Biochemist: The target is a CBS domain containing protein from Halobacteria.

Target sequence: MIETTVETVTTPTTPTIDPETPVTEAAERLRTTEVSALVVLDSGTVVGVVTEGDIVALVAETGERPPVRAIMSTPVTTVASDATVFEAAERMRAAGVKHLPVVDDGVFLGLVSASSLAPYCSRHNVAVEWEDDPLRVDGSGTTGVTAGD

Starting binder: SKEEMIEKAEELIEELKEILEELENKENPSQREILITKSLISYLKYIKEAAEKDKDEKKKLKNIIEQAKNVLAKGLVKTPELKEVIKKIINL

Here is the predicted structure of the unmutated complex.
């Protein structure tokens, strides 16, 4: 069997908003969702992600209440549904983000988060080590040590 | 037309829920079709909520219509019943 793909761990019910949505509405939506991020769509295209961290950063710096386009994470990094969970984790690491919109051919399918990937990366990491994990080995399922991230 | 939007959204949600149940019960279900169906249901609920609160739903409608158009144009759905509901969404 091929490695676990992003489609298996995608959360399709992630709330979406538009770039003109006030940050106060975005905060309200985040308070009522199980995920810590909202995907920003502009005419059906993913243009950004707003996280709880983005809201906290705004409040720490200003009393302003701008539209989400002013604080959303851009440029957005996405991942295809047929990508492996390891490819998704690498994109998160490379972009410095914990959430990736899942997009196939321009169509938004849902969101994958670092927490949703963790069970699959930890099991694979026991078999094939992440660089800052003392365990390693690709494909063999054994515990070992690899170079850290 | 607020009432009309709520009624249309409810009808489409129920059609999609029936399709979702059939998709999930297949021996080899298409995970992509399941994700698309769940995403459409979620977004229709968001549109219904906006209409119920007398909030502007125009941007939400534009987003789901463009997503629906792309789903069909890119051939991401093969199940005929799902295609037909997606066409109804395009005509919202």
């Amino acid at each position: 069997m091929i490695e676990t793909t992003v489609e298996t761990v995608t959360t399709p019910t992630t709330p979406t908003i538009d770039p003109e949505t006030p940050v106060t509405e975005a905060a309200e939506r985040l308070r009522t969702t199980e995920v810590s991020a909202l995907v920003v769509l502009d005419s059906g295209t993913v243009v950004g992600v707003v996280t709880e961290g983005d809201i906290v950063a705004l409040v720490a710096e200003t009393g302003e209440r701008p539209p989400v386009r002013a604080i959303m994470s851009t440029p957005v990094t996405t991942v295809a549904s047929d990508a492996t969970v390891f490819e998704a984790a690498e994109r998160m690491r490379a972009a410095g983000v914990k959430h990736l919109p899942v997009v196939d051919d321009g169509v938004f399918l849902g969101l994958v988060s670092a927490s949703s990937l963790a069970p699959y990366c930890s099991r694979h990491n026991v078999a094939v080590e992440w660089e800052d994990d003392p365990l390693r080995v690709d494909g063999s399922g054994t515990t070992g040590v690899t170079a850290g991230d | 037309s607020k009432e009309e939007m709520i009624e249309k959204a409810e009808e489409l949600i129920e059609e999609l829920k029936e399709i979702l149940e059939e998709l999930e019960n297949k021996e080899n279900p298409s995970q992509r079709e399941i994700l698309i169906t769940k995403s459409l249901i979620s977004y229709l609920k968001y549109i219904k909520e906006a209409a119920e609160k007398d909030k502007d739903e125009k941007k939400k409608l534009k987003n789901i219509i463009e997503q629906a158009k792309n789903v069909l144009a890119k051939g991401l759905v093969k199940t005929p019943e799902l295609k037909e509901v997606i066409k109804k969404i395009i005509n919202l």

Structural biologist: All structures and binding effects here are computed predictions, not experimental findings.

Biochemist: Binder K38 rests on target P12, while S39 grazes target P12, F108 and L109. Is K38N+S39N tolerated without loss of affinity?

Structural biologist: Yes, predicted affinity even improves, making this the parent sequence, on which further changes build. N38 keeps its contact, and N39 hydrogen-bonds to the target's L109 backbone. The amide's longer reach may help, though neither change is tested alone.

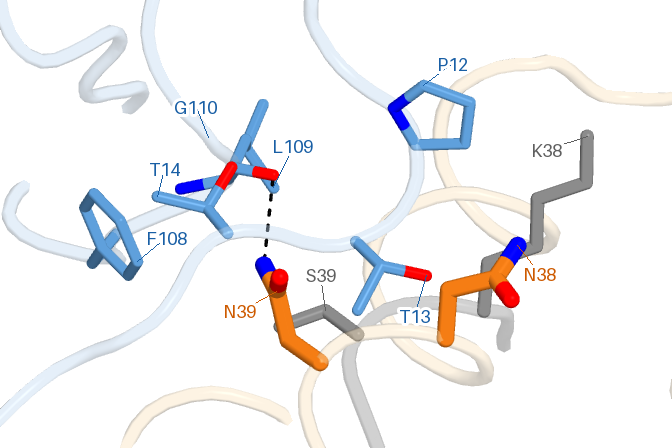
S39N+K38N near target P12, F108 and L109, with old side chains gray, new ones orange and target residues blue. Each close-up shows one of several predicted models, with close polar atoms joined by dashes; some don't hold up in repeat predictions, and the text doesn't count them.

Biochemist: Binder L35 sits against target T10 and E66 against target S43; K55 and K62 skim target E25 and S43, respectively. Is binding stronger or weaker with L35A+K55N+K62L+E66I?

Structural biologist: Much weaker, by prediction. A35 shifts to target L109, N55 loses contact, and L62 and I66 stay by target S43. Shrinking leucine and putting greasy groups beside a polar loop may both cost something.

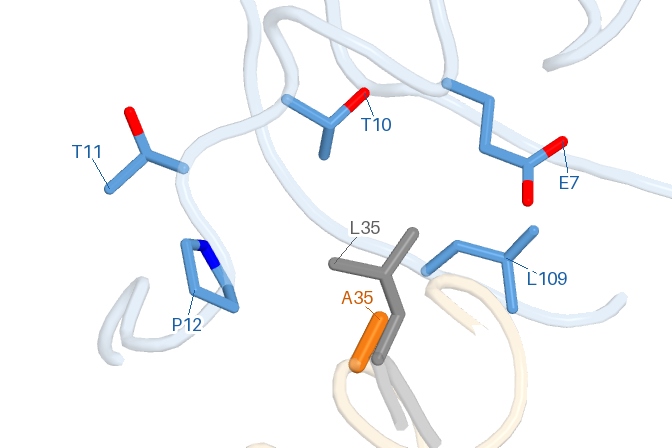
L35A near target T10, P12 and L109.

Biochemist: L35Q+Y46F changes that leucine and binder Y46, which lies on target I17 and R29 and hydrogen-bonds to E25. Should this candidate bind worse than the parent sequence?

Structural biologist: Yes, it is predicted to. Q35 still meets target T10 and F46 stays packed, but lacks the hydroxyl that bonds to target E25. That loss, or polarity at binder position 35, could be responsible.

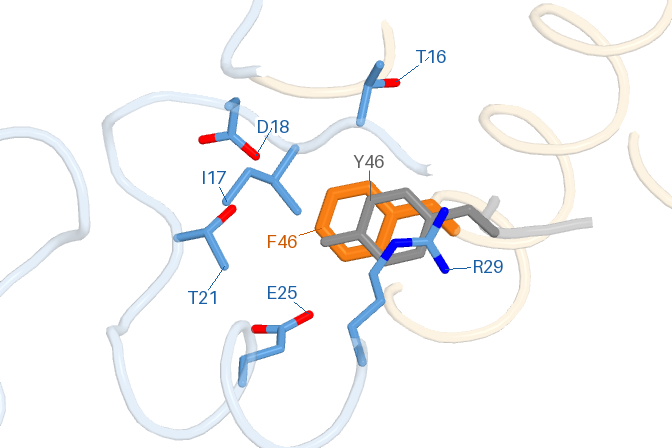
Y46F near target I17, E25 and R29.

Biochemist: Binder N38 touches target P12, A51 has no stable partner, K55 brushes target E25, and Q67 meets target L41 and G44. Would N38K+A51I+K55Y+Q67T hurt the binder's grip?

Structural biologist: No, the modelled grip improves, and all four changes carry forward. Y55, in a binder loop, lies against target E25 and hydrogen-bonds to E28, while binder K60 gains a salt bridge to target D18. K38 keeps its contact, I51 makes none, and T67 contacts less. Better engagement of the acidic patch plausibly helps.

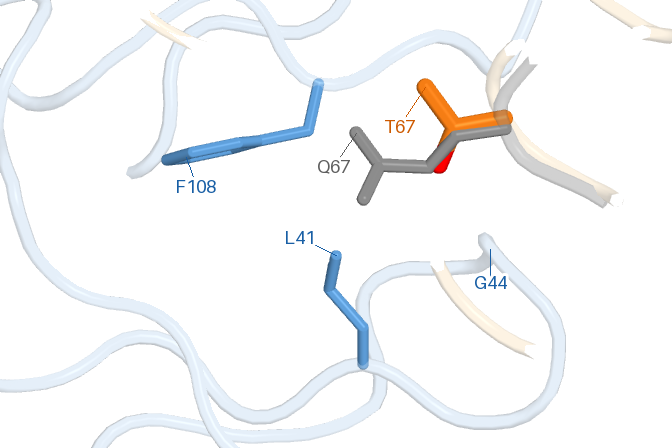
Q67T near target L41, G44 and F108.

Biochemist: Binder K38 contacts target P12, K53 pairs with target E28, and K62 touches target S43. Binder N63 hydrogen-bonds to the target backbone at L41, S43 and G44. Evaluate K38M+K53Y+K62Q+N63H against the parent sequence.

Structural biologist: It probably underperforms, by a wide margin. M38 stays in place, Y53 and Q62 disengage, and H63 lies on target I17, D18 and L41 without those backbone bonds. Losing them, along with salt bridges to target E28 and D18, likely hurts.

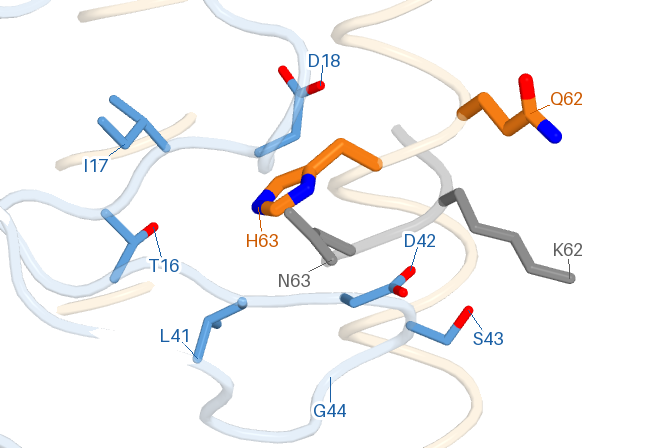
N63H+K62Q near target D18, L41, S43 and G44.

Biochemist: Binder R32 forms a salt bridge with target D104 and leans on L109; Y55 engages target E25 and E28. Would R32L+Y55E make the binder better?

Structural biologist: Probably not; it looks far worse. L32 retains only target L109, E55 finds no stable partner, and binder K53 loses target E28. Both changes make the binder more negative, which presumably suits these acidic surfaces poorly.

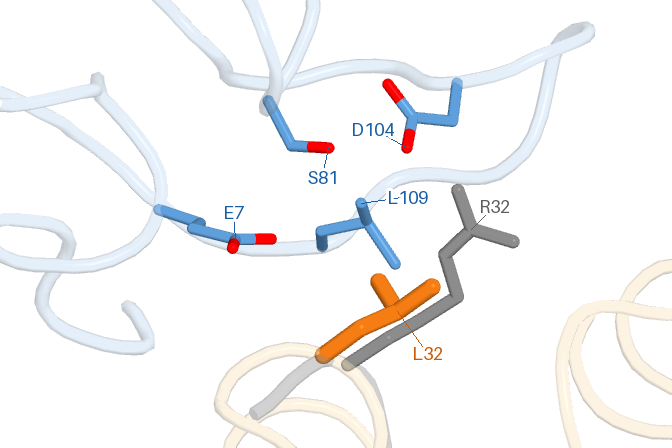
R32L near target D104 and L109.

Biochemist: Binder L35 covers target T10 and P12, K38 shares that proline, Y43 meets target T16, and Y55 holds target E25 and E28. Is L35W+K38I+Y43H+Y55H tolerated without loss of affinity?

Structural biologist: Yes, predicted affinity is about unchanged, so the parent sequence stays. W35 adds target E7, S81 and L109, and I38 adds target T13, while both histidines contact less than the tyrosines. Gains and losses may cancel.

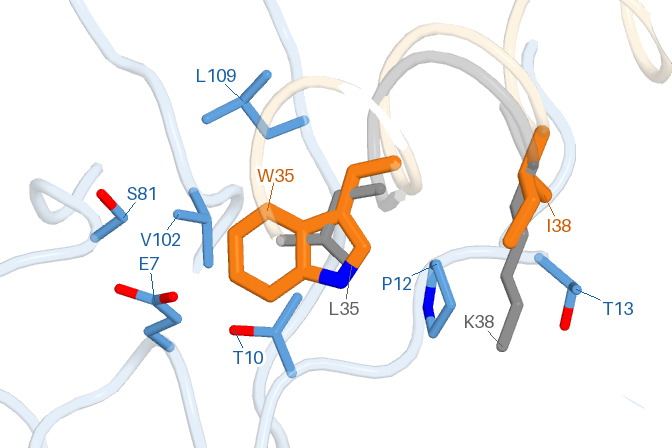
L35W+K38I near target E7, P12, T13 and L109.

Biochemist: Binder N39 bonds to the target's L109 backbone, E49 grazes target R29, Y55 engages target E25 and E28, and E66 touches target S43. Stronger or weaker with N39R+E49K+Y55F+E66D?

Structural biologist: Weaker, the predictions say. R39 bonds to the target backbone at P12 and T14 instead, and D66 keeps its contact. But K49 disengages, and F55 loses the bond to target E28 and most of its packing, which may outweigh the new bonds.

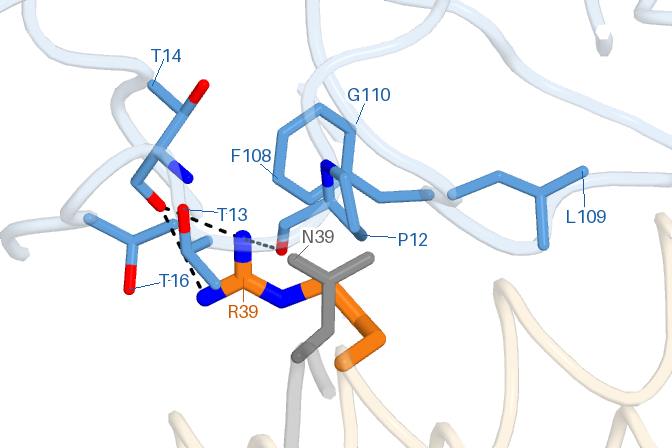
N39R near target P12, T14 and F108.

Biochemist: Q31D+N39H replaces that same asparagine and binder Q31, which rests on target E7. Should it bind worse than the parent sequence?

Structural biologist: Yes, worse binding is expected. D31 puts a negative charge beside target E7, and H39 lies on target F108 without a backbone bond. Repulsion and the missing bond are both plausible causes.

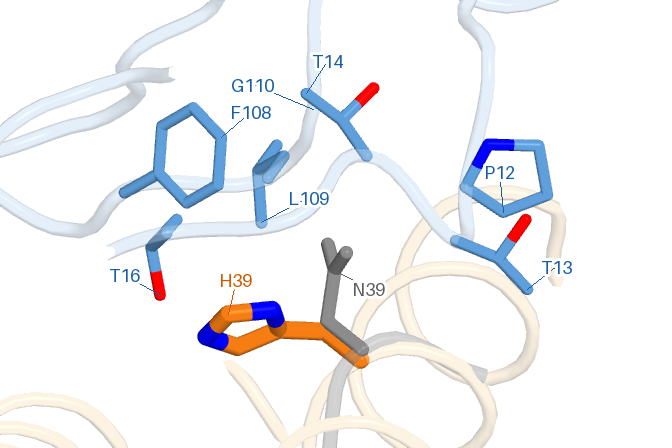
N39H near target F108 and L109.

Biochemist: Binder S30, in a loop, has no lasting target contact, and Y43 lies on target T16. Would S30D+Y43Q hurt the grip?

Structural biologist: No, predicted binding improves, and this becomes the parent sequence. D30 has no stable target partner, and Q43 only skims target T16 and L41. Binder N39 moves its backbone bond to target P12 and meets F108, while Y46 gains target T16. The neighbors may settle better, but the changed residues' own contacts don't explain the gain.

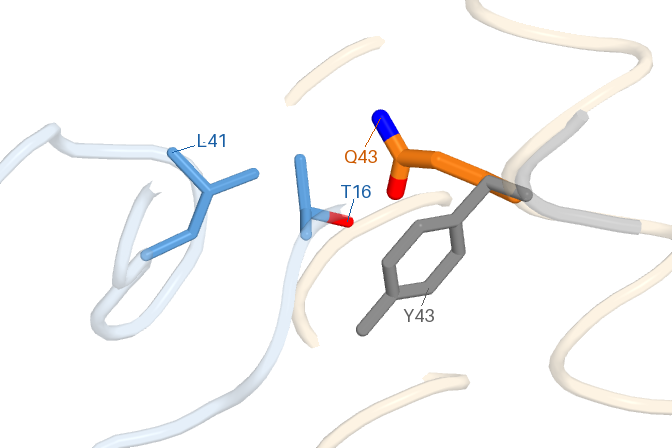
Y43Q near target T16 and L41.

Biochemist: Binder N39 now holds target P12 and F108, and Y55 rests on target E25. Which word fits binding with N39S+Y55K, stronger or weaker?

Structural biologist: Weaker, as modelled. Both restored residues make only glancing contact, and binder K60 loses target D18. This suggests that at least one of N39 and Y55 contributes.

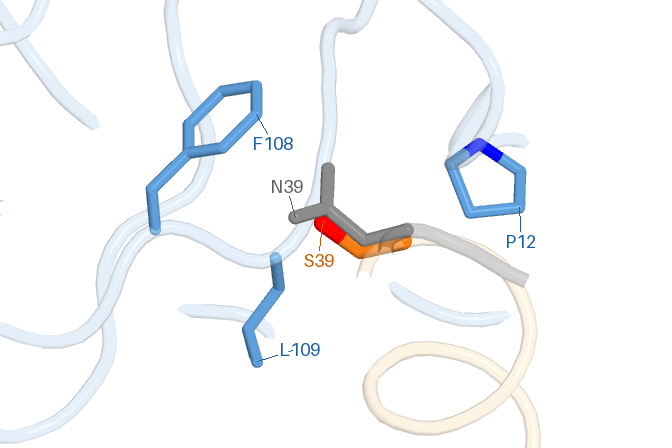
N39S near target P12, F108 and L109.

Biochemist: Evaluate Y55L+N63H's tyrosine counterpart, Y55L+N63Y. It replaces the ring on target E25 and the amide bonded to target L41, S43 and G44.

Structural biologist: It probably falls far below the parent sequence. L55 loses contact, and Y63 sits on target L41 and G44 without hydrogen bonds. A bulky ring seems a poor substitute for a small amide against exposed backbone, though L55 may share the blame.

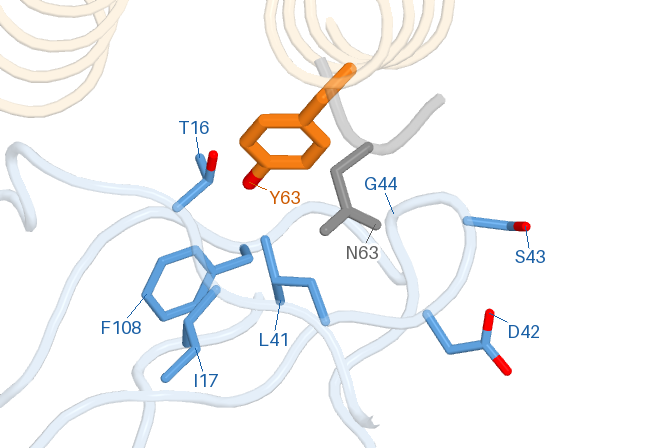
N63Y near target L41, S43 and G44.

Biochemist: Binder R32 engages target D104 and L109, and Y46 spans target T16, I17, E25 and R29. Would R32W+Y46M make the binder better?

Structural biologist: Probably not; it looks much worse. W32 hydrogen-bonds to target D104 and covers V107 and L109, but cannot form a salt bridge. M46 touches only target P15, and binder K60 loses its bridges to target D18 and E25. The added packing apparently cannot compensate.

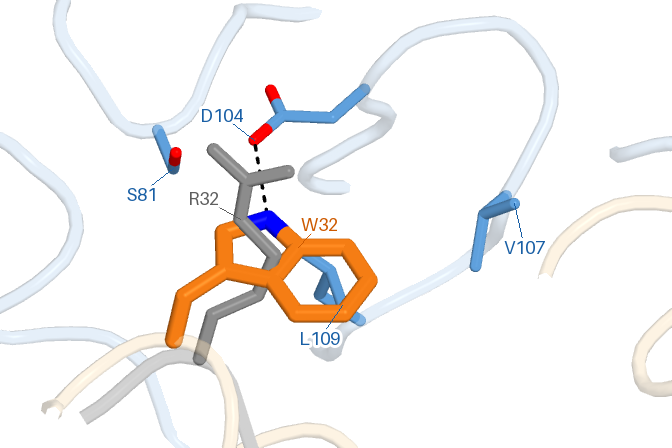
R32W near target D104, V107 and L109.

Biochemist: Binder L35 nestles among target E7, T10, P12 and L109, beside N39 on target P12 and F108. Is L35R+N39E tolerated without loss of affinity?

Structural biologist: Yes, computed affinity is about level, and the parent sequence stays. E39 keeps target F108 but loses its backbone bond. R35 keeps target L109 and bonds to the E7 backbone, perhaps making up the difference.

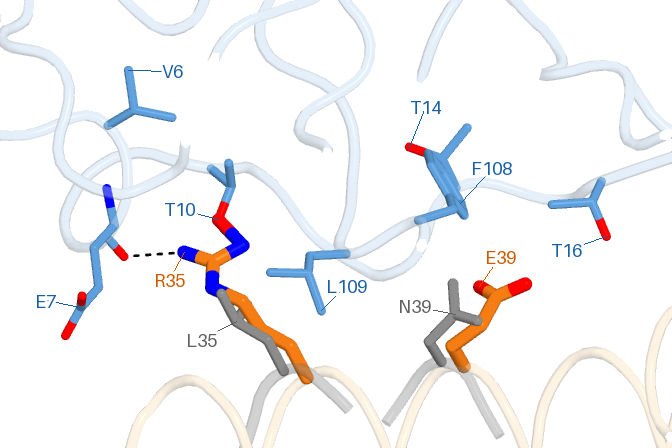
L35R+N39E near target E7, F108 and L109.

Biochemist: N39F+Y46Q replaces the binder's hydrogen-bond donors to target P12 and E25. Should it bind worse than the parent sequence?

Structural biologist: Yes, that is the prediction. F39 lies against target P12, F108 and L109, while Q46 turns to the target backbone at T14 and T16. Binder E49 and K60 lose their salt bridges, suggesting a looser fit around target E25 and R29.

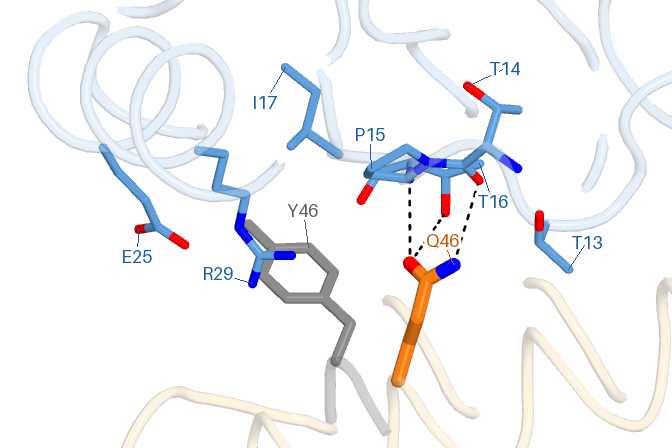
Y46Q near target T14, T16, E25 and R29.

Biochemist: Binder N39 holds target P12 and F108, I51 has no stable partner, Y55 meets target E25, and T67 brushes target G44. Would N39E+I51A+Y55W+T67H hurt the grip?

Structural biologist: Yes, predicted binding weakens. W55 spreads over target E25, E28 and R29, and H67 bonds to the target's F108 backbone. However, E39 lacks a backbone bond, and binder K62 and V71 lose their contacts. These mixed shifts give no clear explanation.

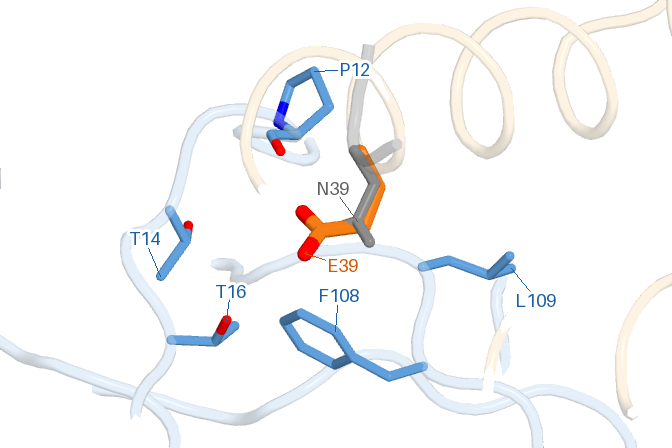
N39E near target P12 and F108.

Biochemist: Binder L35, I36 and K38 together cover target E7, T10, P12 and L109, while E66 touches target S43. Evaluate L35V+I36N+K38E+E66D.

Structural biologist: It probably underperforms the parent sequence severely. The binder cannot be placed reliably, so new contacts are unknown. Reduced hydrophobic surface and added negative charge are possible causes.

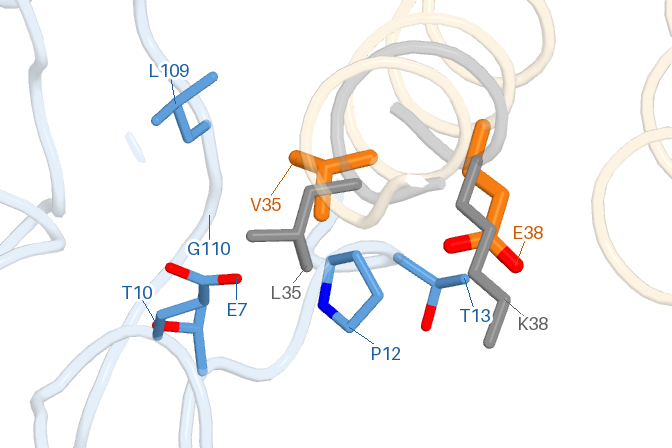
L35V+K38E with target T10, P12 and L109.

Biochemist: Binder N63 bonds to target L41, S43 and G44, and T67 just reaches that glycine. Would N63H+T67W make the binder better?

Structural biologist: Probably not; it looks worse. H63 hydrogen-bonds to target T16, while W67 covers target L41 and V107 and bonds to the F108 backbone. These contacts seemingly cannot replace the asparagine's network.

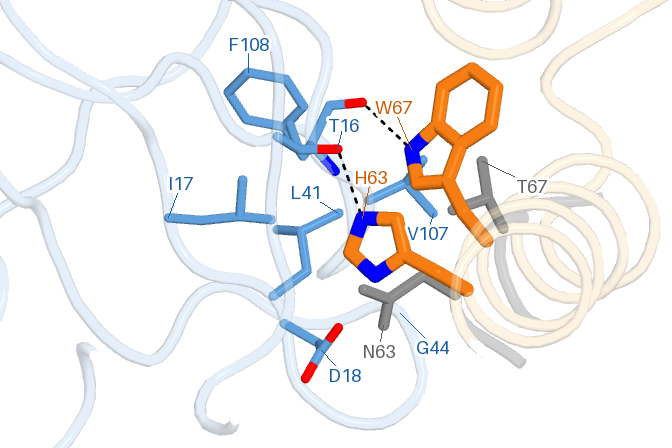
N63H+T67W near target T16, L41, V107 and F108.

Biochemist: Which candidate is best overall?

Structural biologist: The one carrying S30D+S39N+Y43Q+A51I+K55Y+Q67T. It is predicted to bind far better than the start, with a confidently modelled interface.

Its sequence: SKEEMIEKAEELIEELKEILEELENKENPDQREILITKNLISQLKYIKEAIEKDYDEKKKLKNIIETAKNVLAKGLVKTPELKEVIKKIINL

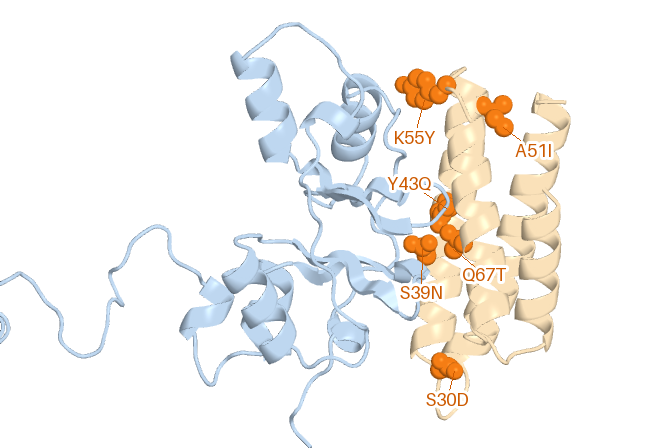
The final complex, with target pale blue, binder pale orange and side chains differing from the start as orange spheres.

Biochemist: What does this target want from a binder?

Structural biologist: The predictions favor small amides facing exposed loop backbone: binder N63, on helix 3, at target L41, S43 and G44, and N39, on helix 2, at target P12. They favor binder tyrosines at 46 and 55 around target E25. They also favor complementary charges, with binder R32 at target D104, K53 at target E28, K60 at target D18 and E25, and E49 at target R29. Binder L35 and I36 supply hydrophobic cover for target L109, as V71 and L76 do for target V107. Position 35 also accommodates tryptophan or arginine in the combinations tried.

Because changes come in groups, individual preferences remain inferences. Still, the predictions argue against shrinking binder position 35, putting rings at 63, replacing Y46, removing the charge at 32, or adding acids opposite the target's own.